# Minibinder variants against 6-carboxy-5,6,7,8-tetrahydropterin synthase

The target is bacterial 6-carboxy-5,6,7,8-tetrahydropterin synthase.

Target sequence: MNEYKSTKLFDGYSVAFRQWRAKHSHCQFMHGYAMKFKVTFIGQLDQLNWVCDFGSFKRNGIKEHMSYMFDHTTVVAADDPKLSHFKKLEKESLIQLRVIDDVGCEKFAEYVCNYINNIVQKETNNRVRVLKVESFEGGTKNSAIYQPITHPKLSYSKDNSDNKKITV

Starting binder sequence: QRYRDLTPAQRLALKAVVHLRAMRNDGRNGVLEDYQVEYLRQKGVGSGSPNDREEIQRLYNAVRDEEEAEDRRARRRQ

In silico complex, binder last:
Amino acid sequence: MNEYKSTKLFDGYSVAFRQWRAKHSHCQFMHGYAMKFKVTFIGQLDQLNWVCDFGSFKRNGIKEHMSYMFDHTTVVAADDPKLSHFKKLEKESLIQLRVIDDVGCEKFAEYVCNYINNIVQKETNNRVRVLKVESFEGGTKNSAIYQPITHPKLSYSKDNSDNKKITV
Amino acid sequence: QRYRDLTPAQRLALKAVVHLRAMRNDGRNGVLEDYQVEYLRQKGVGSGSPNDREEIQRLYNAVRDEEEAEDRRARRRQ
């Protein structure tokens, strides 16, 4: 019945992004950020007394995806009104463009949490989940934490063992 | 290039793109976008010719389909 936690730090990323709605802030402009993600896993131990086999992240694609998204990339929100300009810059080999629904320290934490959790829950048959992700956007100055909360009244988990998440 | 000839590194690169598209609201897909094709070319996916986009798309589709099949097998619970 014990739950154990373990953590993995993903660091060394250089990411450029802007929050185009932040018209009163310098955040509306494209900036470079040194990003890190601290991922906290929670669950019961396996027969090797592990919460999570971090070595599997090379084989299951997590390590490559994190690098694909955040390693020297320019990340643009799908609804950014200037998306076509960024696509032109990528065509001209000036940036490594990535497009996701939303950008920002909080949204990146959410993205990483949902992405890694989907894989880890499937591979461990729900023995392990991601508890939270903390994203850092400038060394240690600022961070955001995404921690999903599973509330029974929203999920109706009694009736949906498949719940709102994709069951595997 | 054929699906069975993908190196582990090439397969991981294709998985990275499959995973990105699964995370987007408009990620039902189809056709790779230009920046996704460019990433895969940089990772050595495809023949390297200027016209290898269809080849890269076919390899992407194969990896996506295998990922979905593996998900179904994991759900079956043996």
């Amino acid at each position: 019945m014990n739950e154990y936690k373990s953590t993995k730090l993903f660091d060394g990323y250089s990411v450029a992004f802007r929050q185009w709605r932040a018209k009163h802030s310098h955040c509306q402009f494209m900036h470079g950020y040194a990003m890190k993600f601290k991922v906290t896993f929670i669950g019961q131990l396996d027969q090797l007394n592990w919460v999570c086999d971090f070595g599997s992240f090379k084989r299951n694609g997590i390590k490559e995806h994190m690098s694909y998204m955040f390693d020297h990339t320019t990340v643009v929100a799908a609804d950014d009104p200037k998306l076509s300009h960024f696509k032109k810059l990528e065509k001209e080999s000036l940036i490594q463009l990535r497009v996701i629904d939303d950008v920002g320290c909080e949204k990146f934490a959410e993205y990483v949490c949902n992405y890694i959790n989907n894989i880890v829950q499937k591979e461990t048959n729900n023995r392990v989940r991601v508890l939270k992700v903390e994203s850092f956007e400038g060394g240690t100055k600022n961070s955001a934490i995404y921690q999903p909360i599973t509330h029974p009244k929203l999920s109706y988990s009694k009736d949906n063992s498949d719940n709102k998440k994709i069951t595997v | 290039q054929r699906y069975r000839d993908l190196t582990p590194a090439q397969r991981l690169a294709l998985k990275a793109v499959v995973h990105l598209r699964a995370m987007r609201n408009d990620g039902r897909n189809g056709v790779l976008e230009d920046y996704q094709v460019e990433y895969l070319r940089q990772k050595g996916v495809g023949s390297g010719s200027p016209n290898d986009r269809e080849e890269i798309q076919r390899l992407y589709n194969a990896v996506r389909d295998e990922e979905e099949a593996e998900d179904r097998r994991a759900r079956r619970r043996q």

All structures and outcomes here are computed predictions rather than measurements.

## 1. Q36E

Binder Q36, in helix 3, only grazes target Y68. The Q36E change increases the predicted affinity and is carried forward in the parent sequence. E36 also just brushes Y68, while binder A74 gains packing against target K122. The added negative charge may help, but the local contacts do not show how.

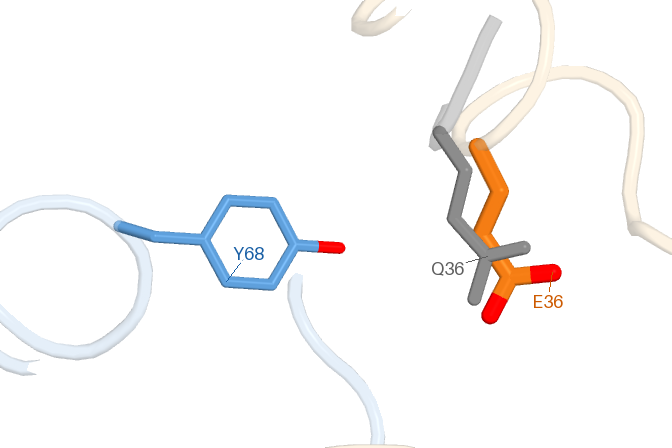
Q36E beside target Y68, with the old side chain gray, the new one orange and the target blue. Dashes in these pictures mark polar contacts in a single prediction; some don't hold up in repeat predictions, and the text doesn't count them.

## 2. N25K/E38N

Binder N25, in helix 2, packs against target D101 and hydrogen-bonds to it through backbone and side chain; E38, in helix 3, has no lasting contact. The N25K/E38N variant looks like a better binder in the model and becomes the parent sequence. K25 keeps the packing and backbone bond, N38 hydrogen-bonds to target E90, and the pose shifts. Both mutations plausibly suit acidic neighbors, though their contributions cannot be separated.

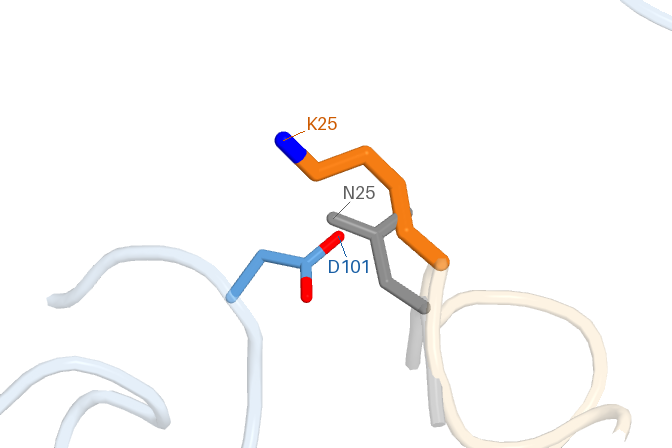
N25K beside target D101.

## 3. R75H

Binder R75, in helix 4, rests against target K153. For R75H, the model expects binding to hold, and the parent sequence stays. Histidine makes the same contact, which apparently does not require arginine.

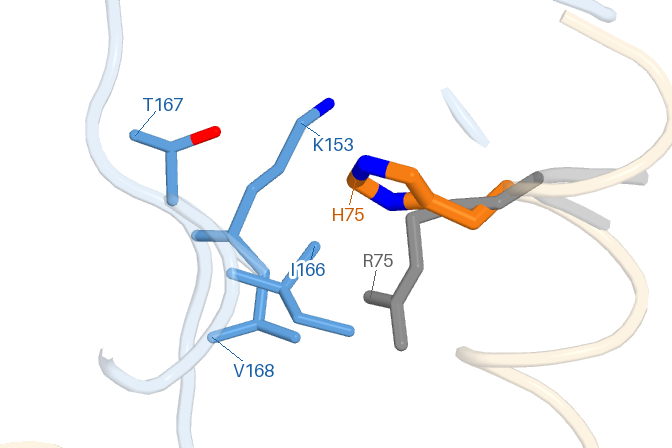
R75H with target K153, I166, T167 and V168.

## 4. L20R/E68R

Binder L20, in helix 1, contacts target Y68, M69 and I100; binder E68, in helix 4, contacts target Y156. For L20R/E68R, predicted binding is steady, and neither mutation is kept. Both arginines retain these contacts, and R20 adds target Y111 and a hydrogen bond to the V99 backbone. Binder R24 loses its packing against V99 and I100, possibly offsetting those gains.

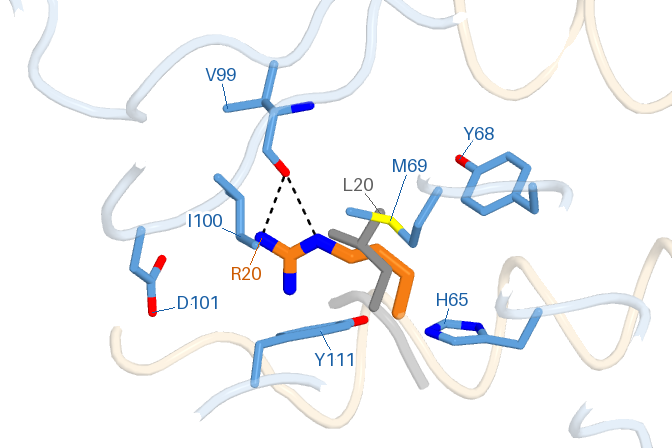
L20R among target Y68, M69, V99, I100 and Y111.

## 5. Q1M

Q1, at the binder's N terminus, has no persistent target contact. The Q1M change does not alter the predicted affinity and is dropped. Methionine finds no partner either, as expected away from the interface.

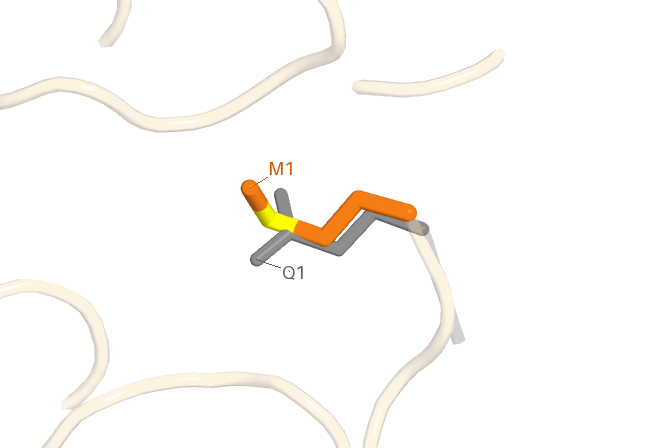
Q1M, with no target residue near enough to draw.

## 6. R24G/R77V

Binder R24, in the loop after helix 1, lies against target V99 and I100; R77, in helix 4, skims target N125. The R24G/R77V variant is predicted to be a worse binder than the parent sequence, which stays. G24 only brushes target D101, and V77 has no stable contact. Lost packing and a more flexible loop at position 24 are a plausible cause, although neither mutation is tested alone.

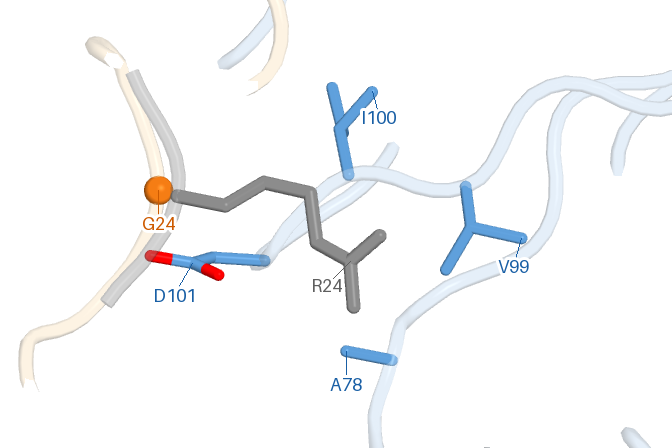
R24G with target A78, V99, I100 and D101.

## 7. L20A

Binder L20 sits against target Y68, M69 and I100. For L20A, the model expects binding to rise, and this design becomes the parent sequence. A20 keeps only Y68, but binder K15 gains a hydrogen bond to the target N60 backbone, and binder A16 and Y35 gain packing against target E64 and R98, respectively. The smaller side chain may let the surrounding helices settle more favorably.

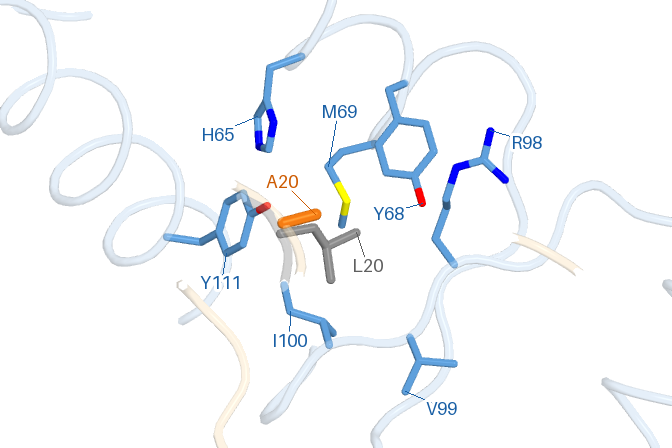
L20A among target H65, Y68, M69 and I100.

## 8. Y39I

Binder Y39, in helix 3, hydrogen-bonds to target E64 and packs against Y68. For Y39I, predicted binding is lower, so tyrosine stays. I39 contacts target Y68 and R98 but loses the hydrogen bond, and binder A16 and Y35 lose some packing. A branched aliphatic side chain probably fits here less well than a flat, polar ring.

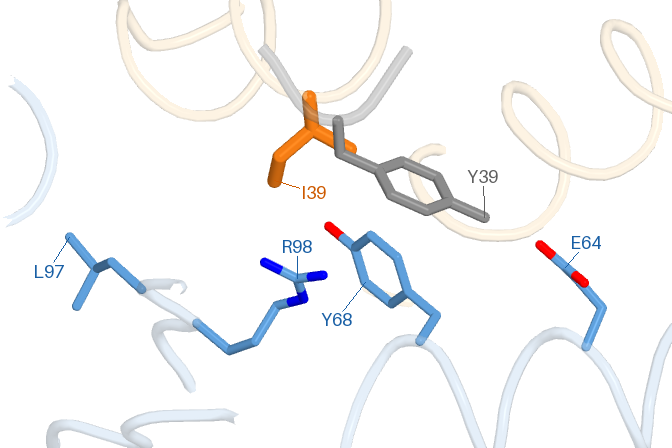
Y39I with target E64, Y68, L97 and R98.

## 9. A16S

Binder A16, in helix 1, nestles against target E64, H65 and Y68, with a backbone hydrogen bond to H65. The A16S change leaves the predicted affinity unaltered and is not kept. Serine adds a bond to the H65 backbone but gives up the E64 packing, apparently an even trade between small residues.

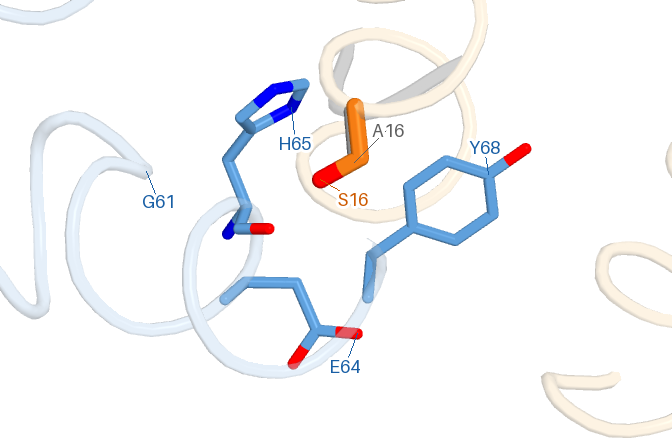
A16S with target G61, E64, H65 and Y68.

## 10. R77N

Binder R77 makes only glancing contact with target N125. In the model, R77N looks like neither a better nor a worse binder than the parent sequence, which is retained. N77 has no lasting contact, suggesting that the arginine contributes little and that R24G is the likelier cause of the loss in design 6.

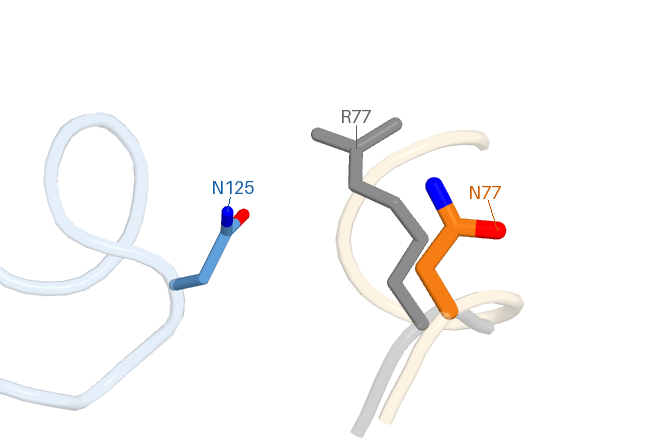
R77N near target N125.

## 11. D71I

Binder D71, in helix 4, forms a salt bridge with target K122 and contacts Y156. For D71I, the model expects binding to hold, and aspartate stays. I71 packs against target L154 and Y156, while binder E70 picks up K122. The added packing may compensate for the lost salt bridge.

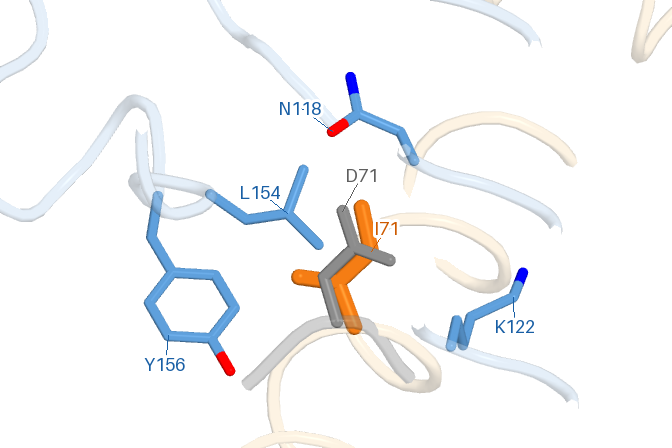
D71I with target N118, K122, L154 and Y156.

## 12. R75Q

Binder R75 now scarcely reaches target K153. For R75Q, computed binding is steady, and the parent sequence is unchanged. Glutamine's contact is equally faint; together with R75H, this suggests a tolerant position.

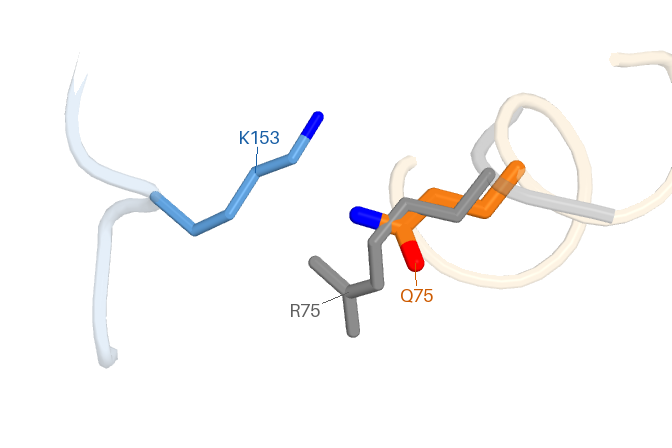
R75Q near target K153.

## 13. D26A/E36Y

Binder D26, in helix 2, lightly touches target A78, and binder E36 grazes target Y68. The D26A/E36Y change greatly decreases the predicted affinity and is rejected. The model cannot place this variant reliably, so no new contacts explain the loss. Removing both negative charges or adding bulk at position 36 could be responsible, but neither mutation is isolated.

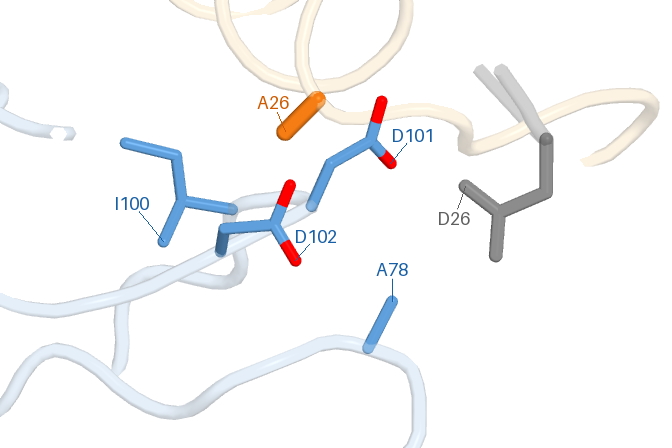
D26A, with the variant overlaid on the parent pose, near target A78, I100, D101 and D102.

## 14. D26E/R28H

In helix 2, binder D26 skims target A78, while binder R28 packs against target S155 and S157 and hydrogen-bonds to the S155 and K158 backbones. The D26E/R28H variant is predicted to bind about as well as the parent sequence, which stays. E26 has no persistent contact, H28 makes a backbone bond with target D159, and binder R24 gains a salt bridge with target D101. These may replace what R28 supplied.

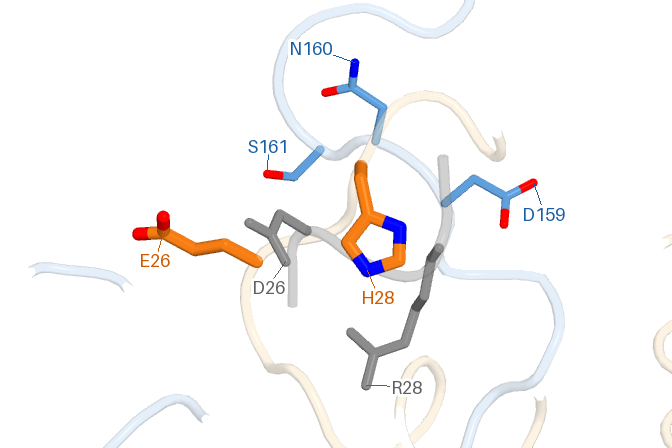
D26E/R28H, with the parent binder overlaid on the new pose, near target D159, N160 and S161.

## 15. Y39H

Binder Y39 engages target E64 by a hydrogen bond and Y68 by packing. For Y39H, the model expects binding to hold, and tyrosine is retained. H39 keeps Y68 and hydrogen-bonds to target R98 instead. Set beside Y39I, this suggests that a polar aromatic ring matters more than the particular bond to E64.

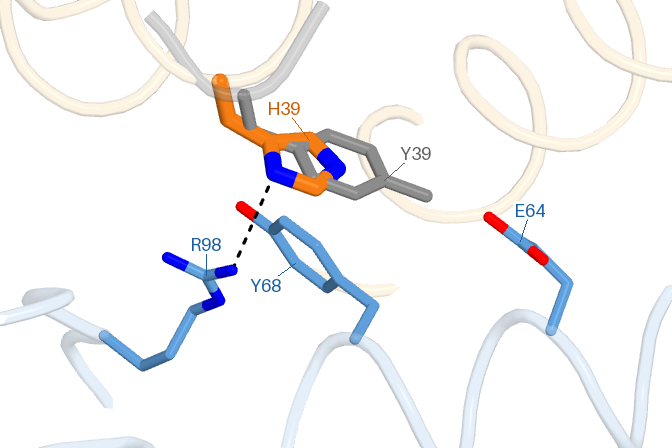
Y39H with target E64, Y68 and R98.

## 16. R24H/Q78E

Binder R24 rests on target V99, and the binder's C-terminal Q78 on target N126. For R24H/Q78E, predicted binding is steady, and neither mutation is kept. H24 packs against target V99, I100 and D101 and hydrogen-bonds to D101; E78 forms a salt bridge with target K153. Unlike glycine, histidine seems able to fill the arginine's role.

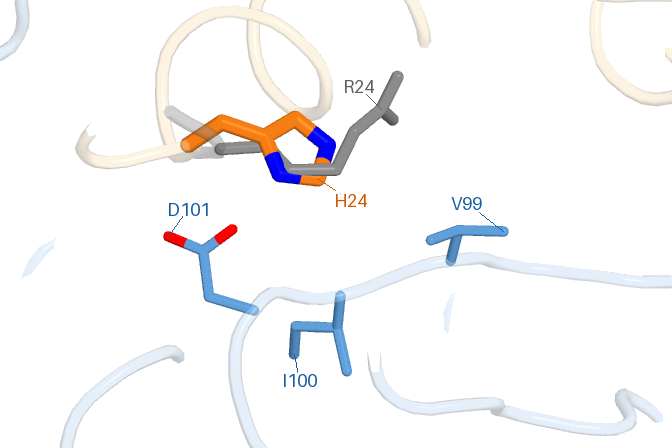
R24H with target V99, I100 and D101.

## 17. N29V/E68W

Binder N29, in helix 2, brushes target K158; binder E68 contacts target Y156 and hydrogen-bonds to S157. The N29V/E68W change does not alter the predicted affinity and is not adopted. V29 grazes target D159 and N160, while W68 packs against Y156 and D159 and bonds to the Y156 backbone. This target loop appears to accommodate varied side chains.

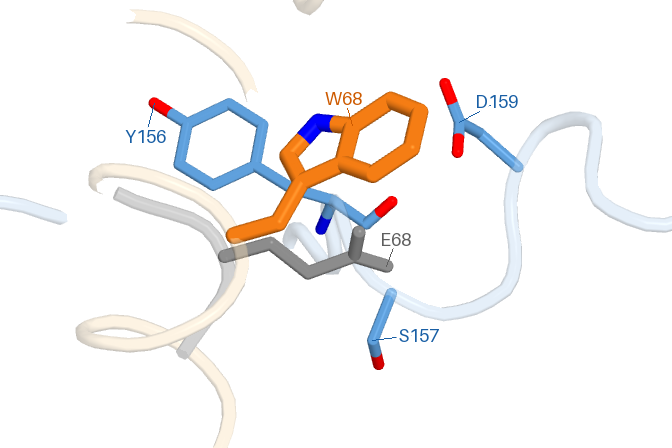
E68W with target Y156, S157 and D159.

## Final design and target preferences

The best sequence is design 7, which carries L20A/N25K/Q36E/E38N. Its interface is confidently modelled, and it is predicted to bind far better than the starting sequence.

Final binder sequence: QRYRDLTPAQRLALKAVVHARAMRKDGRNGVLEDYEVNYLRQKGVGSGSPNDREEIQRLYNAVRDEEEAEDRRARRRQ

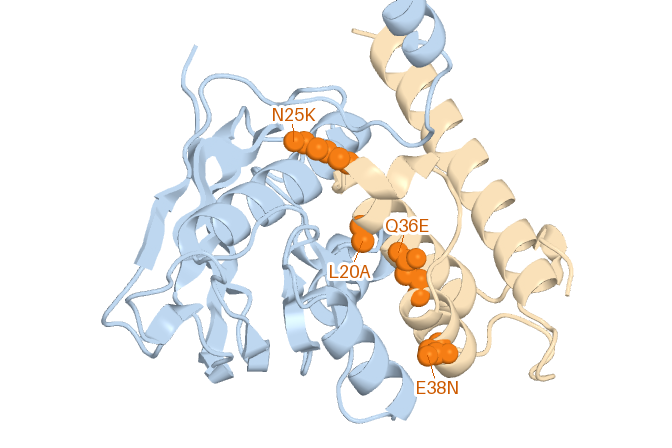
The final complex, with the target pale blue, the binder pale orange and side chains that differ from the start as orange spheres.

The predictions favor small residues at binder positions 16 and 20, facing the target helix that bears H65 and Y68: alanine or serine at 16, and alanine over leucine or arginine at 20. They also favor a polar ring at binder position 39 and a side chain at 24 that can reach target V99. Binder H19 and M23 pack against target Y115, and binder Y35 against the target's L97–V99 strand, although these positions are not varied.

Among polar binder residues, the model prefers E36, along with the pair K25 and N38 opposite target D101 and E90. Mutations in helix 4 bring no predicted gain, even when they add contacts. The predictions argue against isoleucine at 39, the R24G/R77V pair and, most strongly, D26A/E36Y.